Q: What is the target, and how does the starting design sit on it?

A: The target is a DJ-1/PfpI family protein from Eubacteriales. All structures and outcomes here are computed predictions, not measurements.

Target: MCDASVFLGKMGILNNVKHTSNDLHDLKQWAGDSYMGEEKYMMQPAVSDNNIITANGTAPLEFAKEVMIALEVAPQKSILEWYNFHKYGCYEAPMPHM

Starting binder: SIDEIVVFLRGGLAVSVDALLPRLREAESEDEFREWLRDAGFEDEDSESTDAFREIYRLYKSS

Computed backbone of the complex, before any changes:
């Protein structure tokens, strides 16, 4: 069990929040009967709901973006500029003002 | 309630903001914050998520 969302699923935490993971089928299989959150599963790189943030393992930038937004480290527009710069690079996105 | 962050580079990433925020407030250095992340299950790999959490620490402390 290498998926952080499986850990949360086993604890029942994902039953009440929108969330994502590496793979829904694996989440259901490995979290077992404690996980009843399939209707709240989102096919998105990262999901923030009720101060729980989950992400696919291929999406560390999207995860960090959601954490920055939830912590209010900067205005949301600035966080999105930071994200776009790091996601697409300096030849495709302007330098952020953060 | 959840008091831990569990982060896996090969698995999904997850954090509770309620668990993260006190640790950001209490940490007196970037190294102290990273140690807590590792204790909570964050794999301290050479990755974008590790670099992003260093940036999160710096931004939070400078705000």

The 63-residue minibinder lays a strand alongside a target strand, with backbone hydrogen bonds from its L13, V15 and V17 to target A55, I53 and N51. Its first helix reaches target L71, while its third covers target F63, A64, V67, M68 and V73. Each step mutates the parent sequence, meaning the best design so far.

Q: What does I2V do?

A: Predicted binding is unchanged, so the parent sequence stays. In the binder's opening loop, I2 rests on target L8 and I13, while the shorter valine only grazes I13. That contact seems to matter little.

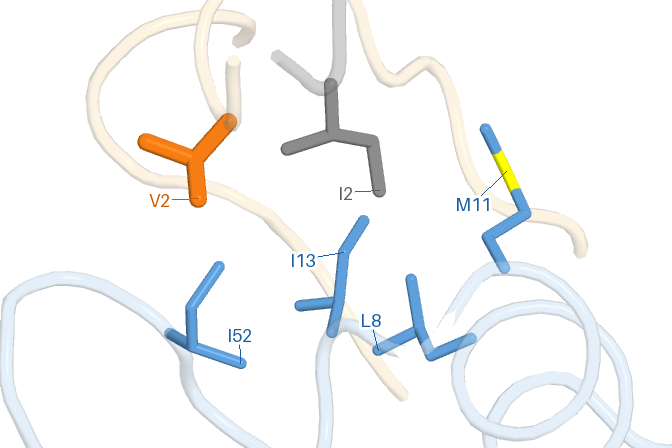
I2V near target L8, I13 and I52, with the old side chain gray, the new one orange and target residues blue. Each close-up shows one of several predicted models, with close polar atoms joined by dashes; the text counts only contacts that most of the models share.

Q: And L24Y with S63E?

A: The pair is a far poorer predicted binder and is dropped. Tyrosine in the first helix still meets target L71, but the terminal glutamate loses serine's faint touch on target V73. Binder E55 and L59 also lose target M68 and V73, respectively. A bulky ring or an added charge could be unsettling this nonpolar patch.

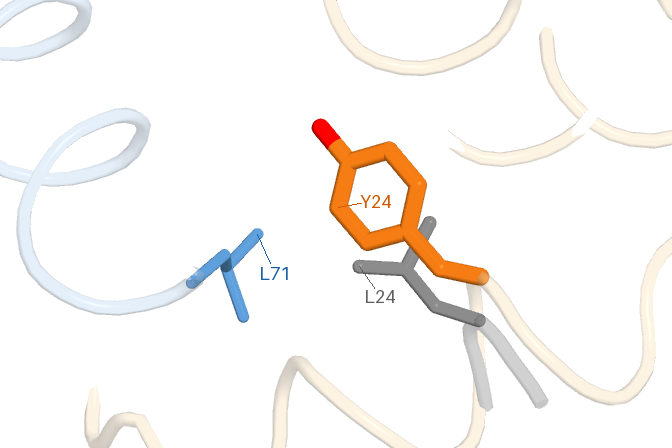
L24Y beside target L71.

Q: What about V6P and Y60F?

A: The modelled interface improves, and both enter the parent sequence. Loop residue V6 has no lasting contact, whereas proline lies against target F7 and may stiffen the loop. In the third helix, F60 keeps tyrosine's contact with target V73 without the polar hydroxyl. Binder I2 loses target I13. Either mutation could account for the gain.

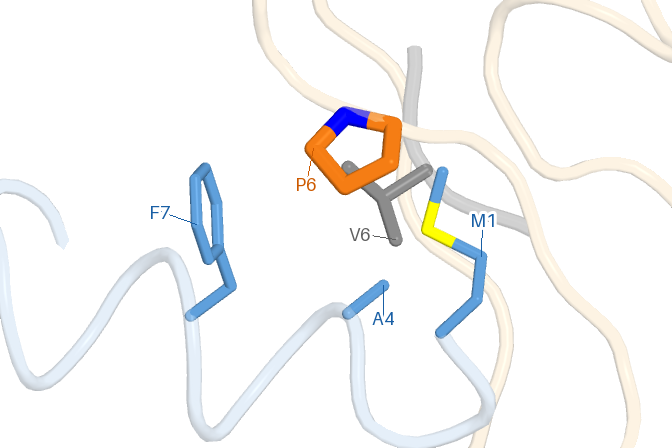
V6P near target M1, A4 and F7.

Q: How does V15A fare?

A: Predicted binding is weaker, so valine stays. Alanine keeps the backbone bond to target I53 and the contact with F63, but binder A14 and V17 lose their packing against target T54 and I53. Valine's branched side chain suits strands and probably holds its neighbours in place.

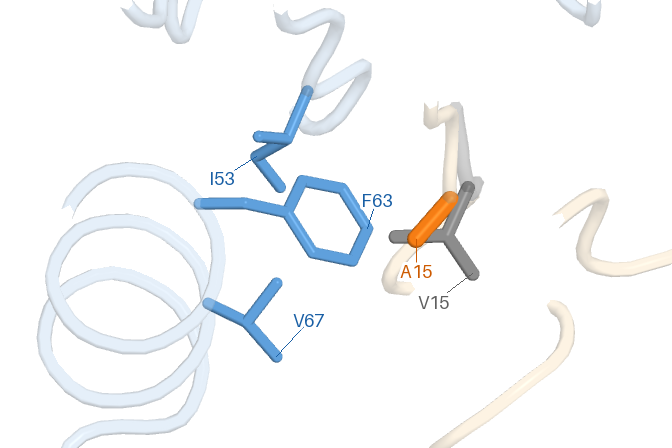
V15A with target I53, F63 and V67.

Q: What happens with F8A, D39F and L59D?

A: The calculation disfavors the set, and none is kept. Shrinking F8, in the first strand, nearly removes its contact with target A4. Position 39, in the second helix, makes no stable contact either way. In the third helix, D59 retains target V73 but loses M98. A charge among nonpolar side chains is a plausible cost, though not an isolated one.

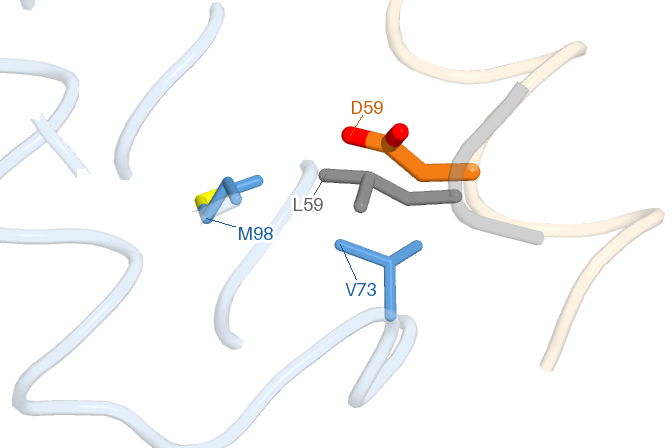
L59D beside target V73 and M98.

Q: What about L9A, R10G and A52L?

A: This is a better predicted binder and becomes the parent sequence. Position 9 stays clear of the target, and G10 gives up arginine's glancing contact with target C2. In the third helix, A52 reaches only target W82, but leucine also meets P60, L61 and A64. Binder I2, V17 and S63 gain target I52, A70 and V73, respectively, while binder L13 loses packing on target A55. Filling the hydrophobic pocket is the likeliest explanation, although the mutations come together.

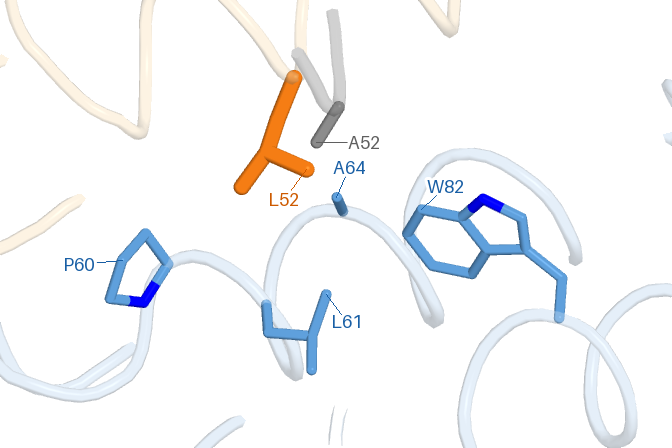
A52L among target P60, L61, A64 and W82.

Q: And L20I with F53V?

A: Predicted binding stays about level, and neither is adopted. I20, in the first helix, touches target L71 as leucine does. V53, in the third, loses the ring's contact with target F63, while binder L13 and A14 pick up target A55 and L8. The ring appears dispensable, unless those gains offset its loss.

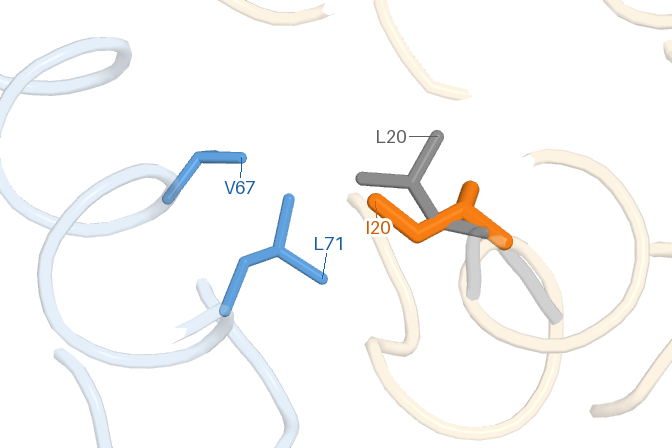
L20I near target V67 and L71.

Q: What does S63Q do?

A: The calculation has no real preference, so serine remains. Glutamine loses the contact with target V73, and binder A14 gains target L8. The binder's terminal residue seems to contribute little.

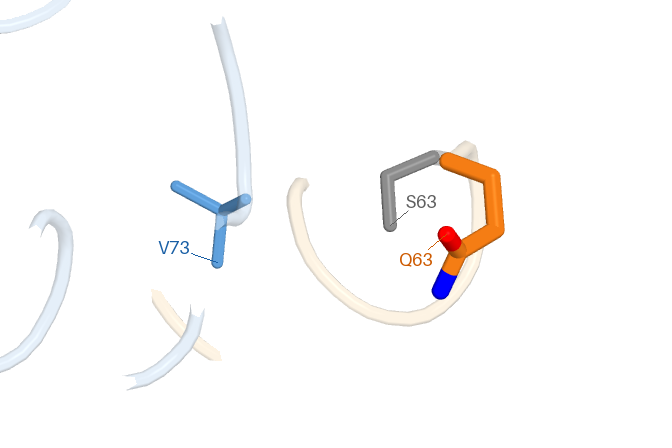
S63Q near target V73.

Q: And D18A?

A: Predicted binding is again unchanged, as is the parent sequence. D18, in the first helix, hydrogen bonds to target N51, which alanine merely brushes. Such a bond may gain little over hydrogen bonding with water.

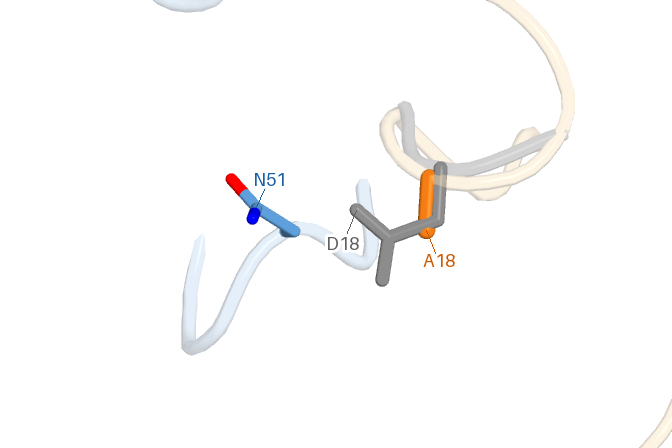
D18A beside target N51.

Q: What comes of L13G with L52A?

A: The modelled interface deteriorates, and both leucines stay. G13 keeps the backbone bond to target A55 but has no side chain to cover P60 and F63. A52 retreats to target W82 alone. Binder V17 and S63 lose target A70 and V73, although binder A14 gains target L8. Lost hydrophobic packing at either mutated site could be responsible.

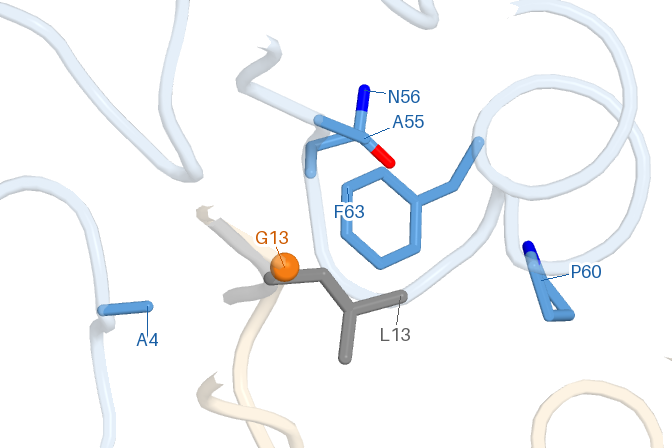
L13G with target A55, P60 and F63.

Q: What about I56K?

A: Predicted binding is sharply reduced, and lysine is rejected. From the third helix, I56 nestles against target A64, V67 and M68. With lysine, the binder has no reliably predicted placement at all, probably because this greasy surface cannot accommodate a buried charge.

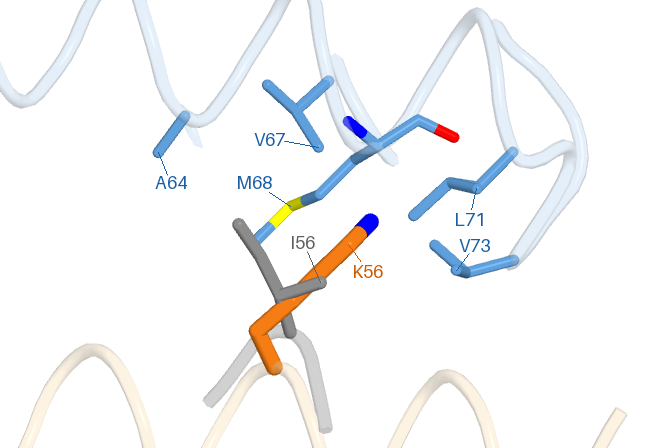
I56K laid onto the parent sequence's pose, near target A64, V67 and M68.

Q: How do L21Q, L59V and F60L fare?

A: Together they make a much poorer predicted binder and are discarded. Q21, in the first helix, still meets target L71, now with a polar side chain. V59 keeps target V73 and M98 but loses M68. L60 keeps target V73, which binder S63 loses. Thinner nonpolar cover may contribute, but these modest contact changes hardly explain so large a drop.

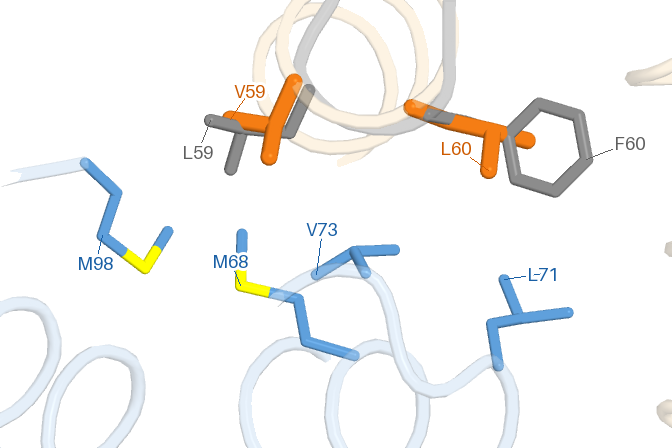
L59V and F60L near target M68, L71, V73 and M98.

Q: And V17Q?

A: Predicted binding is weaker, so valine is retained. At the start of the first helix, glutamine keeps the backbone bond to target N51 and adds a hydrogen bond to the backbone of A70, but loses contact with I53. The new bond apparently cannot repay that nonpolar packing.

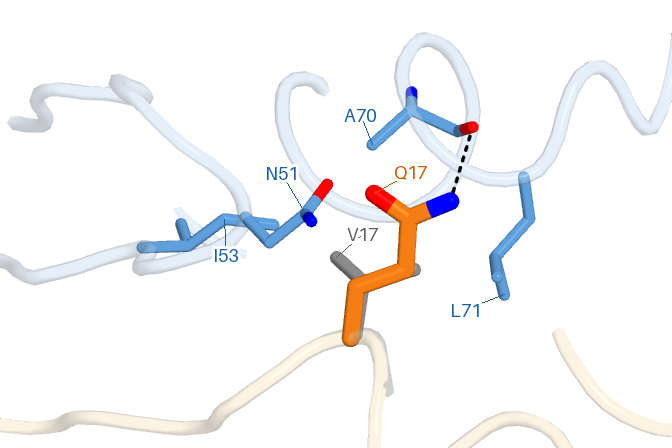
V17Q among target N51, I53 and A70.

Q: What happens with A14K and V15T?

A: The pair is strongly disfavored by the calculation and left behind. A14 lightly touches target A4, L8, I53, T54 and F63, whereas lysine settles against T54. T15 keeps valine's contacts but brings a hydroxyl to target I53 and F63. Binder V17 loses target I53 and A70, and binder L20 loses target L71. Added polarity along the paired strand may be loosening the neighbouring helix.

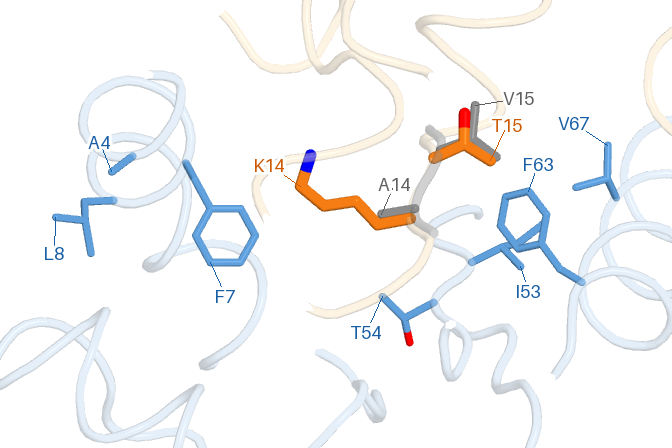
A14K and V15T near target L8, I53, T54 and F63.

Q: What about I5M, A14F and I56F?

A: Predicted binding is reduced, and the parent sequence stands. M5 loses the loop's contact with target I13. F14 lies against target I13, I52 and T54, while F56 gains target F63 but loses M68. The binder shifts, with its L52 leaving target L61 and W82 and its I2 leaving target I52, although its L13 regains target A55. The rings may be too bulky for the original fit.

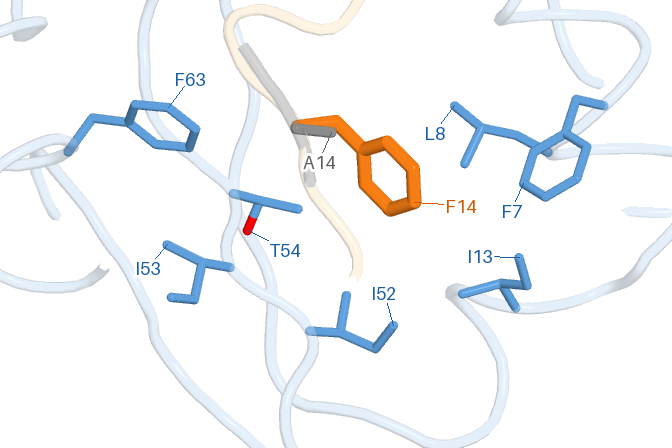
A14F near target I13, I52 and T54.

Q: What does F53M do?

A: Predicted binding is stronger, and methionine joins the parent sequence. It only skims target F63, where phenylalanine sits against it, while binder L13 regains packing on target A55. Valine also restores that packing in its earlier pairing, without a gain, so the contacts leave this improvement unexplained.

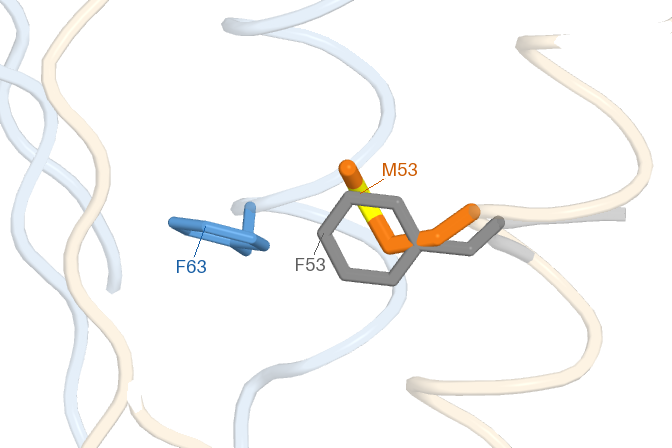
F53M beside target F63.

Q: And L13Y with S63Q?

A: Predicted binding is essentially the same, and neither is carried forward. Tyrosine keeps leucine's backbone bond and packing and extends to target N56 and G57, but binder A14 loses target T54. Q63 trades target V73 for a slight touch on E72. Position 13 seems to have room for a ring without clearly profiting.

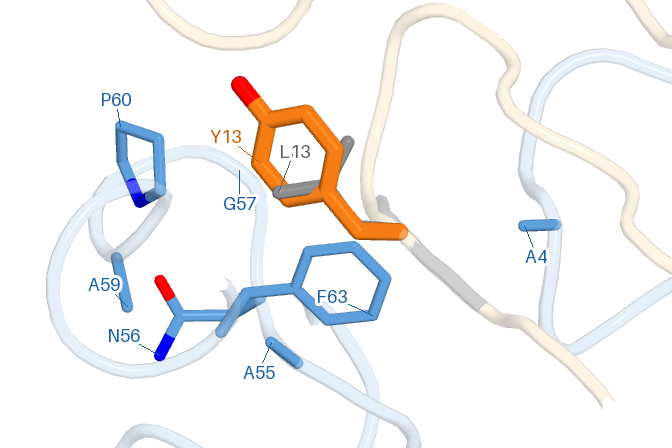
L13Y with target A55, N56, G57, P60 and F63.

Q: What comes of F8V with I56M?

A: The modelled interface deteriorates badly, and both are dropped. V8 loses target A4, and M56 keeps M68 but loses A64 and V67, which binder F42 now meets. Binder L21 gains target L71, but binder G11 loses its backbone hydrogen bond to target N22, and binder V15 and E48 lose packing on target I53 and P60. Hydrophobicity alone may not suffice at 56, though F8V could share the blame.

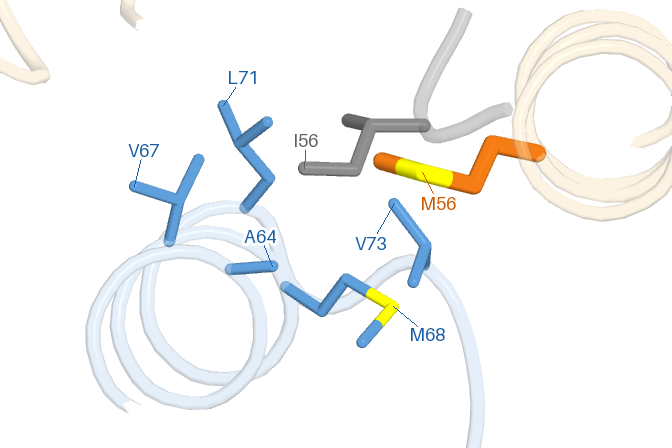
I56M near target A64, V67 and M68.

Q: Which design is best overall?

A: The one carrying V6P, L9A, R10G, A52L, F53M and Y60F. It is a far better predicted binder than the start, with a confidently modelled interface.

Final binder: SIDEIPVFAGGGLAVSVDALLPRLREAESEDEFREWLRDAGFEDEDSESTDLMREIYRLFKSS

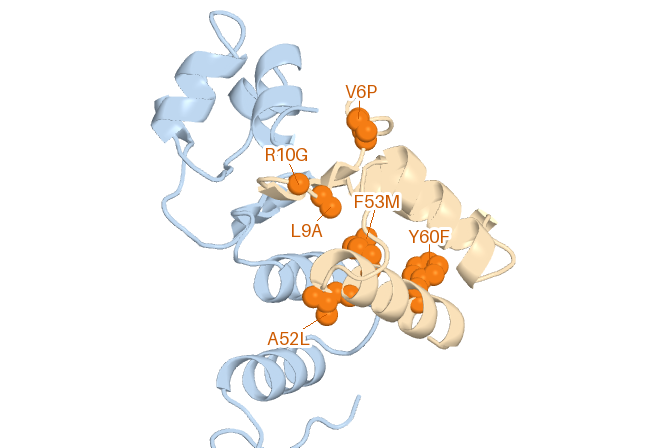
The final complex, with the target pale blue, the binder pale orange and side chains that differ from the start as orange spheres.

Q: What does this target want from a binder?

A: The predictions favor a strand paired with target N51, I53 and A55, backed by close nonpolar packing. On the binder, that means leucine or tyrosine at 13 over target P60 and F63, valine at 15 and 17 against target I53, and probably a small residue at 14. In the third helix, they favor isoleucine at 56 against target A64, V67 and M68, and methionine over phenylalanine at 53. Evidence from combined mutations also supports L52 in the pocket by target W82, L59 and F60 around target V73, and P6 against target F7.

Binder positions 2, 18 and 63 tolerate some change. The calculation disfavors a charge at 56, shrinking 15, and trading packing at 17 for a hydrogen bond. Less certainly, it argues against added bulk at 14, 24 or 56, against shrinking F8, and against polar side chains on the hydrophobic face.